Q: The target is a cytochrome C biogenesis protein from Betaproteobacteria: MNKLLMVMTTFPDAAKAQVAAEGIVAQRLGACVKQLAPCTSIYRWESNVESTQEVPLLIATSAACYAALEQYILTQHPYQVPEIVAWPLERALPAYADWVIQEAGGVSNV

The starting binder is a nanobody: AVQLQASGGGFVQPGGSLRLSCAASGFSISTYSMGWFRQAPGKEREFVSAISYNGGITYYADSVKGRFTISRDNSKNTVYLQMNSLRAEDTATYYCAASRGRRFDVEEDYEYWGQGTQVTVSS

Predicted structure:
Amino acid sequence: MNKLLMVMTTFPDAAKAQVAAEGIVAQRLGACVKQLAPCTSIYRWESNVESTQEVPLLIATSAACYAALEQYILTQHPYQVPEIVAWPLERALPAYADWVIQEAGGVSNV
Amino acid sequence: AVQLQASGGGFVQPGGSLRLSCAASGFSISTYSMGWFRQAPGKEREFVSAISYNGGITYYADSVKGRFTISRDNSKNTVYLQMNSLRAEDTATYYCAASRGRRFDVEEDYEYWGQGTQVTVSS
Repeated sequence: MNKLLMVMTTFPDAAKAQVAAEGIVAQRLGACVKQLAPCTSIYRWESNVESTQEVPLLIATSAACYAALEQYILTQHPYQVPEIVAWPLERALPAYADWVIQEAGGVSNV
Repeated sequence: AVQLQASGGGFVQPGGSLRLSCAASGFSISTYSMGWFRQAPGKEREFVSAISYNGGITYYADSVKGRFTISRDNSKNTVYLQMNSLRAEDTATYYCAASRGRRFDVEEDYEYWGQGTQVTVSS
């Protein structure tokens, strides 16, 4: 069974997030990209705790697309260690799942 | 003393190529992101390209994507910028820089800076 994934990545600003989101859909690397409201990220970097604003993207895609999607995000991402994580969607409305598979990976599903 | 020495600039016709080098001394680049910035006369310095400490991730400004390639050789303590299909708007002084910061394209994250090498693209 071809599994659905939700992929999350975060960008430093909305302009970069939007360019990446548009490219992901245009290249059929994801069916839908949600550009979320900015969030505050708190993390340790080089022994310092930092607080910064980031813009999350949530990307609905297929397991078959993930490797290509990850590579594309890397070309768009201005961080040296970008956050790119995925989790499987355990359940989905069948029509939605079919649409995601159709739109991510270029494989038509009837 | 910490130093970044950029070289390889020159005059070139539009459509031509140049390869810039940036040799570091006084520190090891192996734990640093390395970047290239450029500044044309009368303009603010702008980001060109960067490469992560191990070379695993590269990042480019939109204006140079597909034409420029950044690379590094940690054993020679050197970073390179291969510039192909050069255009008049690429004319600038090119600076290399080193960062331990998280962000490739934020000038303030770079702690060491080279003196620059001039690139002139003209007919």

Where do they meet?

A: The site centres on the target's loop residues His77 to Gln80, with Tyr43, Trp45 and Glu54 on strands and Lys16 on a helix. The nanobody reaches it mainly through CDR3, helped by CDR1 and CDR2. Numbering runs sequentially along each chain, without an antibody scheme. All structures here are computer models, and the effects on binding are calculated from them, not measured.

Q: What does p.Ser33His do in the binder's CDR1?

A: Predicted binding is reduced. Ser33 hydrogen-bonds to the target's Gln80, whereas the histidine design cannot be placed reliably. The ring may be too bulky here. The start remains the working design.

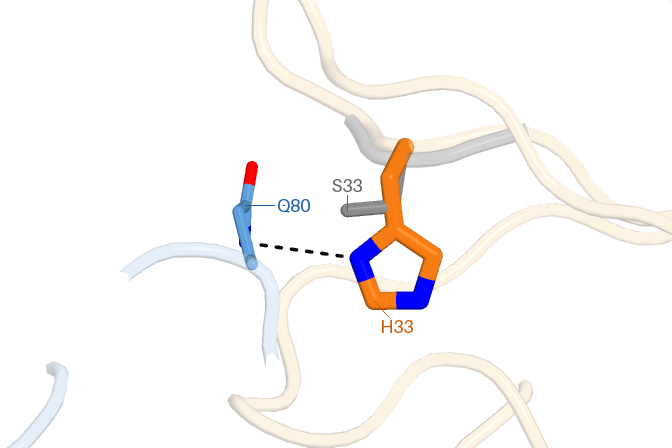
Binder edit p.Ser33His beside target Gln80, with the old side chain gray, the new one orange and the target blue. In every panel, a dashed line is a polar contact in that particular model; some don't hold up in repeat predictions, and the text doesn't count them.

Q: And p.Gly101Tyr, in CDR3?

A: Computed binding goes down sharply. Gly101 hydrogen-bonds through its backbone to the target's Gln80, and so close an approach may leave no room for a ring. The new contacts are uncertain.

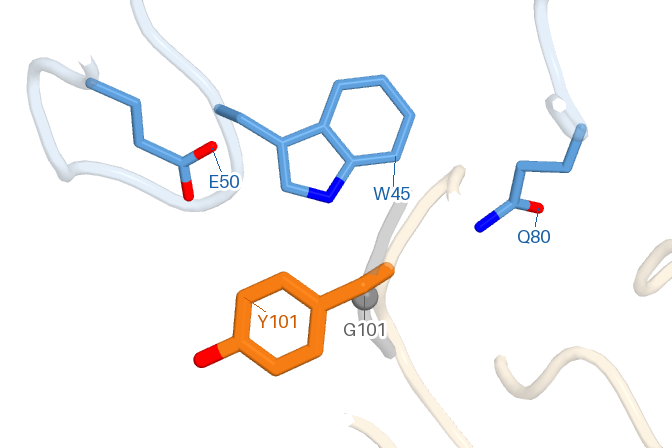
The p.Gly101Tyr design laid onto the earlier pose, with target Trp45, Glu50 and Gln80.

Q: How does p.Ser52Asp/p.Tyr59Asn fare in CDR2?

A: It comes out far behind in the prediction, with no dependable structure. Ser52 only grazes the target's Gln80, while Tyr59 rests against its Gln76, His77 and Pro78. Losing that broad aromatic surface is a plausible cause, though the added charge could also matter.

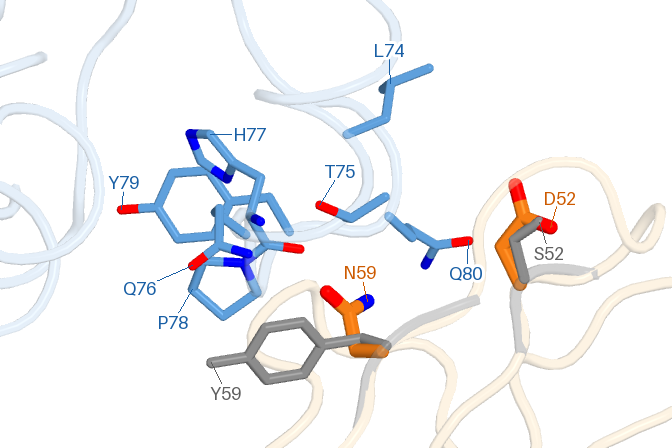
The p.Ser52Asp/p.Tyr59Asn design overlaid on the earlier pose, along target Leu74 to Gln80.

Q: What about p.Arg102Leu/p.Asp105Tyr?

A: Predicted binding is greatly reduced. The binder's Arg102 lies against target Tyr43, Trp45 and Tyr79, hydrogen-bonds to Tyr43, forms a salt bridge with Glu54 and pairs backbones with Gln80. The binder's Asp105 forms a salt bridge with target Lys16. The new arrangement is unresolved, but neither replacement has the charge for those bridges.

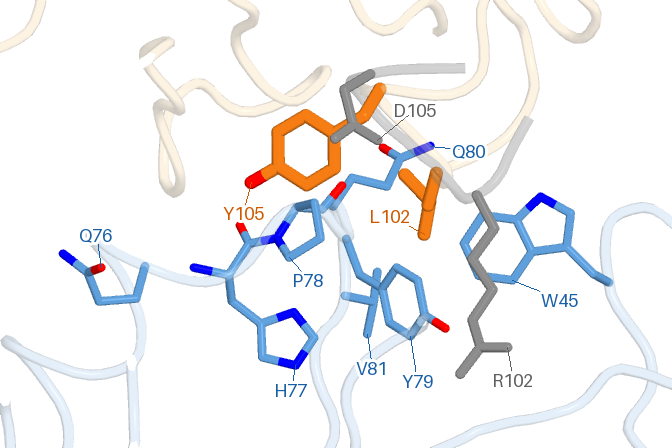
The p.Arg102Leu/p.Asp105Tyr design laid onto the earlier pose, near target Trp45 and Gln76 to Val81.

Q: And p.Arg102Ser/p.Asp105Leu, at the same positions?

A: This also falls far behind in the prediction, without a trustworthy placement. Both charges are gone again, and serine is probably too short to span the target's aromatic rings as arginine does.

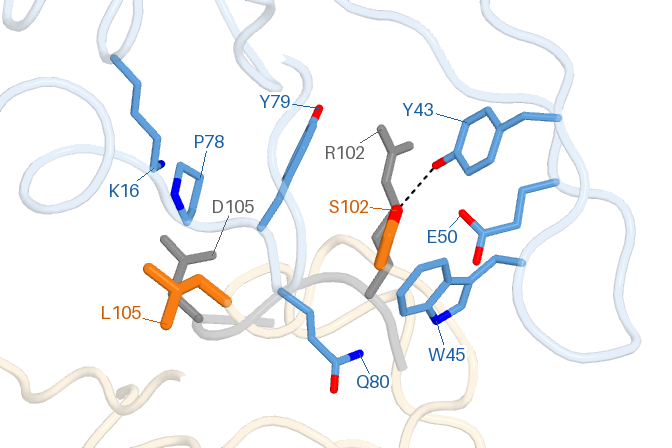
The p.Arg102Ser/p.Asp105Leu edits, with target Lys16, Tyr43, Trp45 and Tyr79.

Q: What happens with p.Arg102Glu alone?

A: Computed binding drops steeply, showing that this position matters by itself. No clear pose emerges. Arginine's flat, positive tip suits aromatic rings and the target's Glu54, whereas glutamate would be expected to repel that acid.

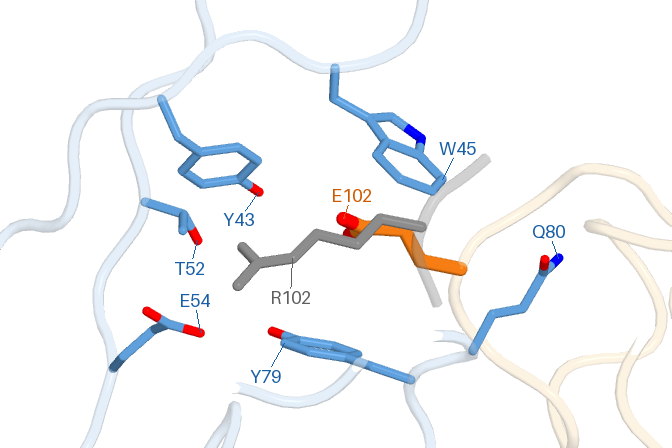
The p.Arg102Glu edit among target Tyr43, Trp45, Glu54 and Tyr79.

Q: What does p.Tyr53Pro/p.Phe104Leu do?

A: Predicted binding is improved, and this becomes the working design. Tyr53 hardly reaches the target's Gln80, while proline settles against it. Leu104 keeps phenylalanine's backbone hydrogen bond to target Pro78 and its contacts with Pro78, Tyr79 and Gln80. The fit may be snugger, but neither edit can be credited alone.

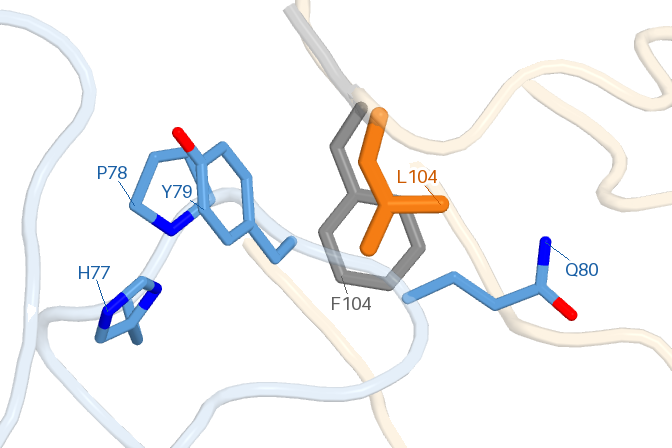
The p.Phe104Leu edit beside target His77 to Gln80.

Q: From there, how does p.Arg100Lys/p.Leu104Tyr compare?

A: It comes out far behind in the prediction. Arg100 and Leu104 make backbone hydrogen bonds to the target's Trp45 and Pro78, respectively. The replacements could in principle keep both, but their placement is uncertain, so the contacts don't explain the loss.

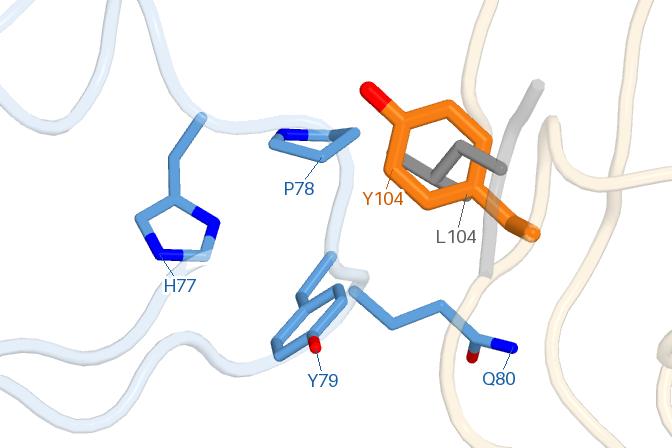
The p.Leu104Tyr edit beside target His77 to Gln80.

Q: And p.Gly101Leu/p.Asp105Ser?

A: Computed binding goes down heavily, and no convincing complex forms. Leucine may crowd the spot where glycine's backbone meets target Gln80, while serine gives up the salt bridge to target Lys16. Either could be responsible.

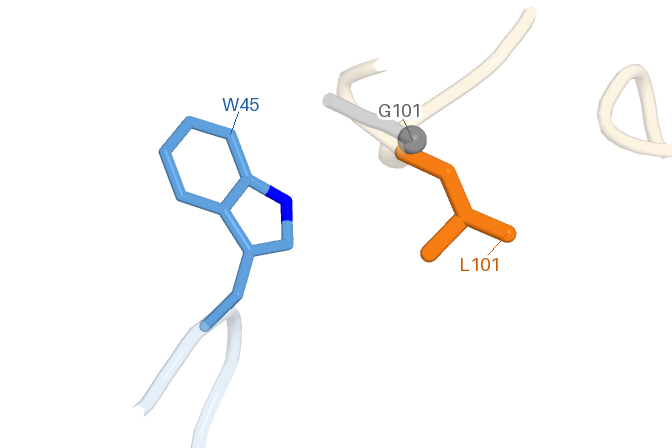
The p.Gly101Leu edit overlaid on the earlier pose, near target Trp45.

Q: What comes of p.Pro53Lys?

A: Predicted binding is essentially unchanged. Lysine trades proline's packing against target Gln80 for a backbone hydrogen bond to it and a salt bridge with target Glu46. The cost of shedding water and ordering a flexible side chain may cancel the gain. The working design keeps Pro53.

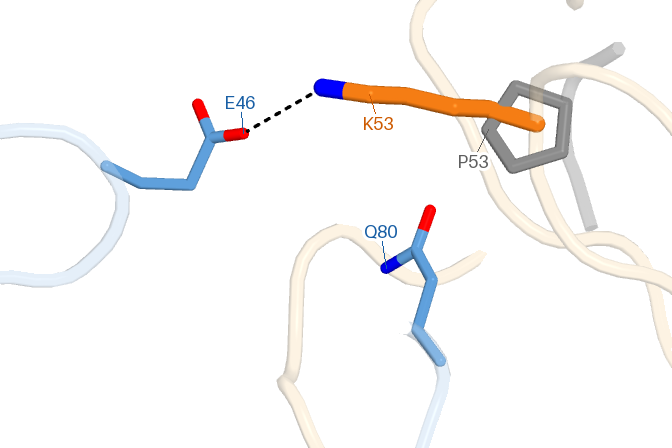
The p.Pro53Lys edit with target Glu46 and Gln80.

Q: How about p.Arg100Gly/p.Arg103Tyr?

A: That design lands far behind in the prediction, its contacts undetermined. Beforehand, Arg100's backbone bonds to the target's Trp45, and Arg103 leans on the target's Tyr79. Glycine might loosen CDR3, or tyrosine might fit poorly; the pair doesn't separate these possibilities.

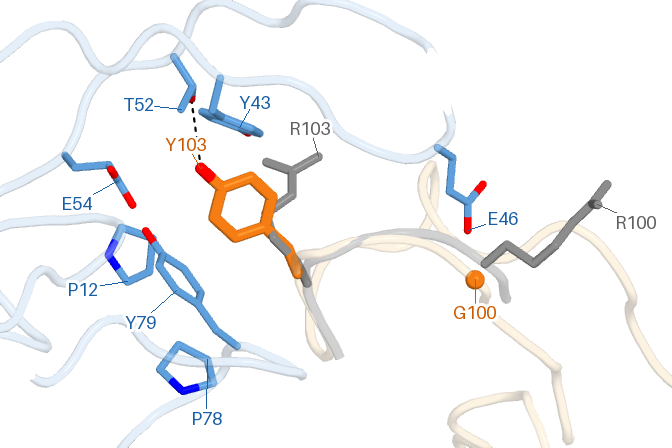
The p.Arg100Gly/p.Arg103Tyr edits, with target Tyr43, Glu46, Glu54 and Tyr79.

Q: What is the result of p.Ser33Ala/p.Ile57Lys?

A: Computed binding goes up substantially, and both edits enter the working design. Alanine loses serine's hydrogen bond to target Gln80 and scarcely meets it. Where Ile57 touches target Leu74, lysine lies along Leu74 and Pro82 and hydrogen-bonds to the target backbone at His77 and Tyr79. Its hydrocarbon stem can pack while its amine reaches carbonyl oxygens, a likely source of the gain, though the edits are not isolated.

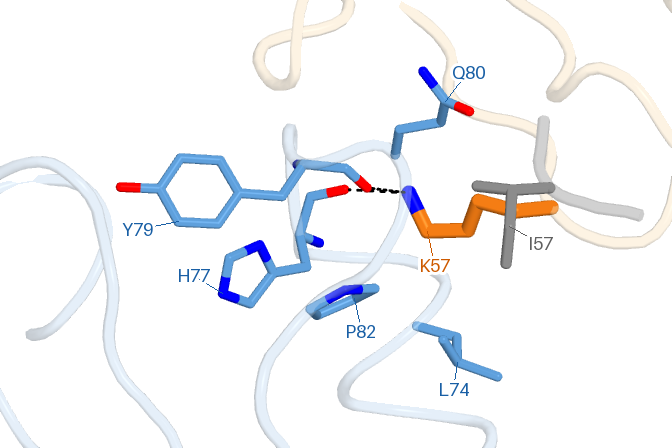
The p.Ile57Lys edit among target Leu74, His77, Tyr79 and Pro82.

Q: And p.Arg102Tyr/p.Leu104Ile?

A: Predicted binding is severely reduced, with no settled pose. Tyrosine cannot replace arginine's salt bridge to target Glu54, consistent with the other losses at binder position 102. Isoleucine may also disturb leucine's fit against target Pro78 to Gln80.

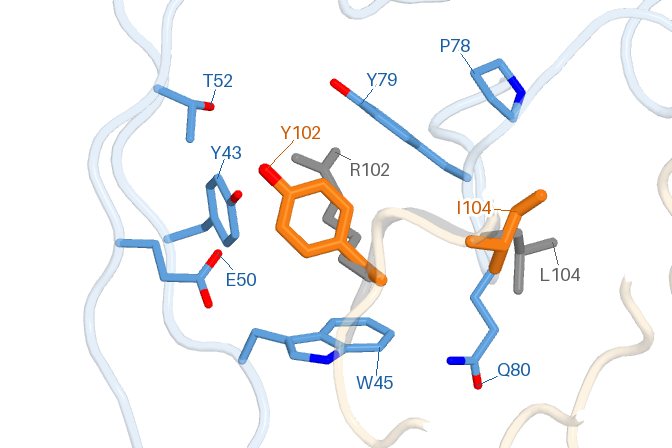
The p.Arg102Tyr/p.Leu104Ile design laid onto the earlier pose, with target Tyr43, Trp45 and Pro78 to Gln80.

Q: Where does p.Pro53Asp/p.Lys57Arg come out?

A: Behind in the prediction. Pro53 by now only brushes target Gln80, and aspartate makes a backbone hydrogen bond to it. Arginine keeps lysine's contacts and adds a hydrogen bond to the backbone of target Leu74. The contacts don't explain the decline; extra hydrogen bonds need not mean a better design.

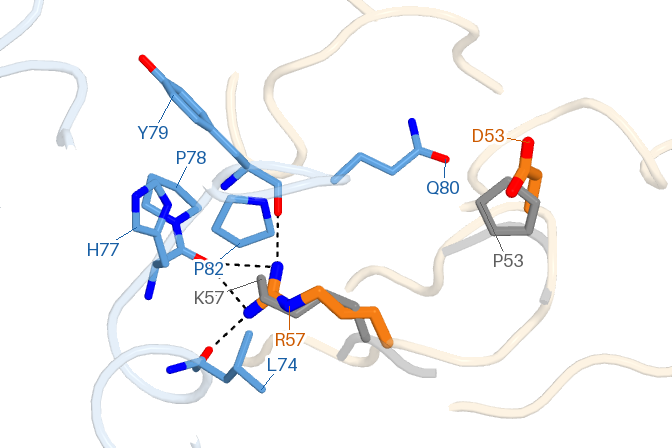
The p.Pro53Asp/p.Lys57Arg edits, with target Leu74, His77, Tyr79 and Gln80.

Q: What about p.Arg103Ser?

A: It comes out ahead in the prediction and is carried into the working design. Both residues sit against the target's Tyr79, so the contacts offer no clear reason. Perhaps serine does the same job without a long, charged side chain to accommodate.

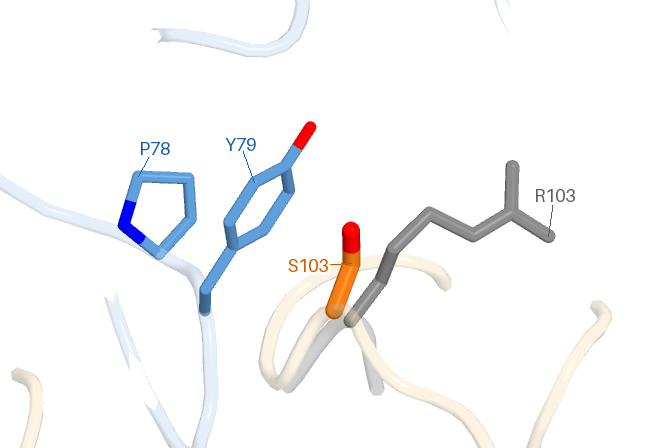
The p.Arg103Ser edit beside target Pro78 and Tyr79.

Q: What does p.Tyr59Asn do by itself?

A: Computed binding falls a long way. Asparagine hydrogen-bonds to the backbone of target His77 but loses tyrosine's packing across Gln76, His77 and Pro78. Elsewhere, binder Lys57 gains a bond to the backbone of target Leu74, but framework Lys65 loses one to the backbone of target Thr75, and binder Asp105 loses its bridge to target Lys16. The ring seems to help seat the wider interface.

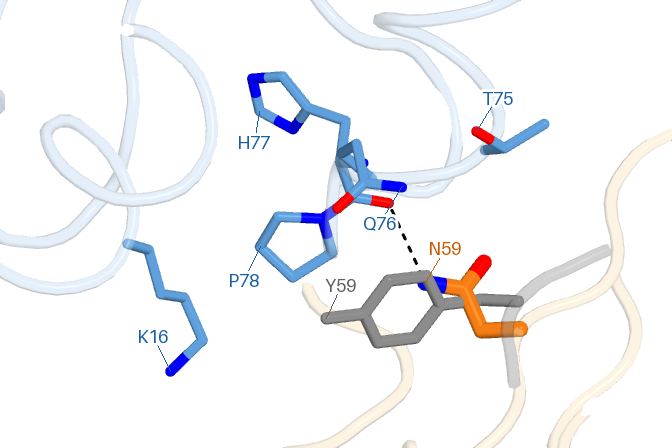
The p.Tyr59Asn edit, with target Lys16 and Thr75 to Pro78.

Q: And p.Lys57Phe/p.Tyr59Trp?

A: Predicted binding is much reduced, and the binder's position is unclear. Phenylalanine cannot donate lysine's hydrogen bonds to the target backbone at His77 and Tyr79, and tryptophan may be too large for tyrosine's place.

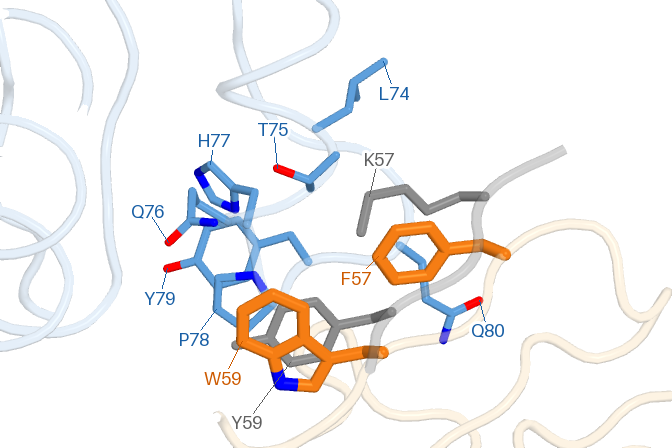
The p.Lys57Phe/p.Tyr59Trp edits along target Leu74 to Gln80.

Q: How does p.Thr58Ser/p.Gly101Val fare?

A: It ends up far behind in the prediction, with no reliable geometry. Thr58 has no lasting contact with the target, so suspicion falls on valine crowding the backbone bond to target Gln80. That inference fits the tyrosine and leucine designs at binder position 101.

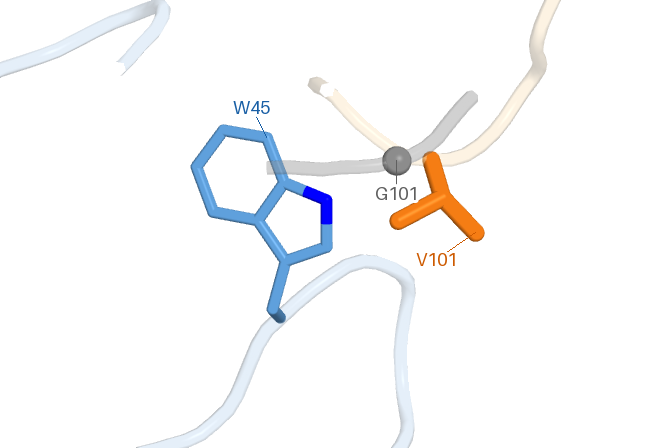
The p.Gly101Val edit overlaid on the earlier pose, near target Trp45.

Q: What happens with p.Tyr59Trp/p.Leu104Ile?

A: Computed binding goes down sharply. Tryptophan bonds to the backbone of target His77 and touches Gln80, but abandons tyrosine's packing. Isoleucine keeps the backbone bond to target Pro78, while its packing shifts from Tyr79 and Gln80 to Pro78 and Gln80. Binder Lys57 also loses its bonds to the target backbone and its contact with Gln80, suggesting that the edits displace a neighbour.

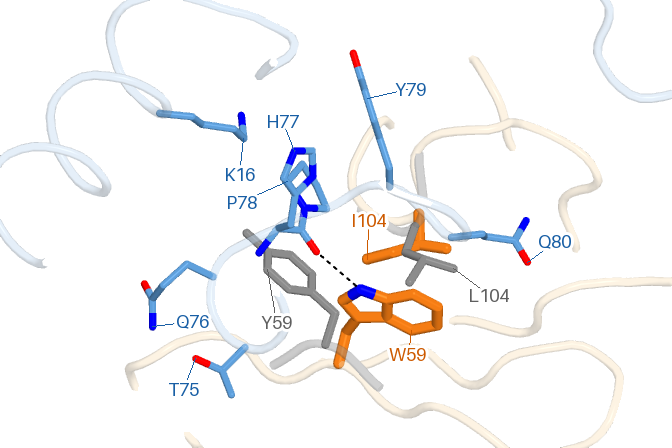
The p.Tyr59Trp/p.Leu104Ile edits, with target Lys16 and Thr75 to Gln80.

Q: Which design is best overall?

A: The one carrying p.Ser33Ala/p.Tyr53Pro/p.Ile57Lys/p.Arg103Ser/p.Phe104Leu. It comes out far ahead of the start in the prediction, with a confidently modelled interface.

Its sequence is: AVQLQASGGGFVQPGGSLRLSCAASGFSISTYAMGWFRQAPGKEREFVSAISPNGGKTYYADSVKGRFTISRDNSKNTVYLQMNSLRAEDTATYYCAASRGRSLDVEEDYEYWGQGTQVTVSS

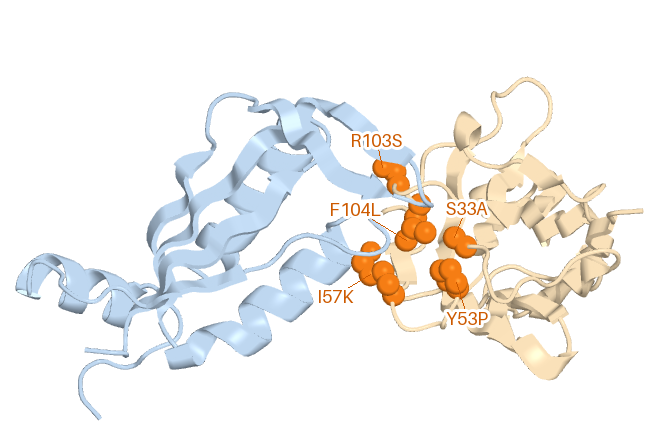
The whole final complex, with the target pale blue, the binder pale orange and side chains that differ from the start as orange spheres.

Q: So what does this target want from a binder?

A: In CDR3, the predictions favor Arg102, set among the target's Tyr43, Trp45 and Tyr79 and paired with its Glu54. Around it, binder Arg100, Gly101 and Leu104 supply backbone hydrogen bonds, with glycine apparently needed for its small size. Binder Asp105 matches target Lys16, though its contribution is never isolated.

In CDR2, they favor Lys57, which combines packing with hydrogen bonds to the target loop's backbone, and Tyr59, whose ring covers target Gln76 to Pro78. Small residues suit other binder positions: serine at 103, and alanine at 33 when accompanied by Lys57. Position 53 accepts proline or lysine about equally.

The predictions argue against replacing the binder's Arg102, adding a side chain at 101, putting histidine at 33, or swapping Tyr59 for asparagine. Designs with tryptophan at 59, or tyrosine or isoleucine at 104, also fare badly, although each carries another edit. A new hydrogen bond or salt bridge does not by itself assure better predicted binding, especially when existing packing is lost.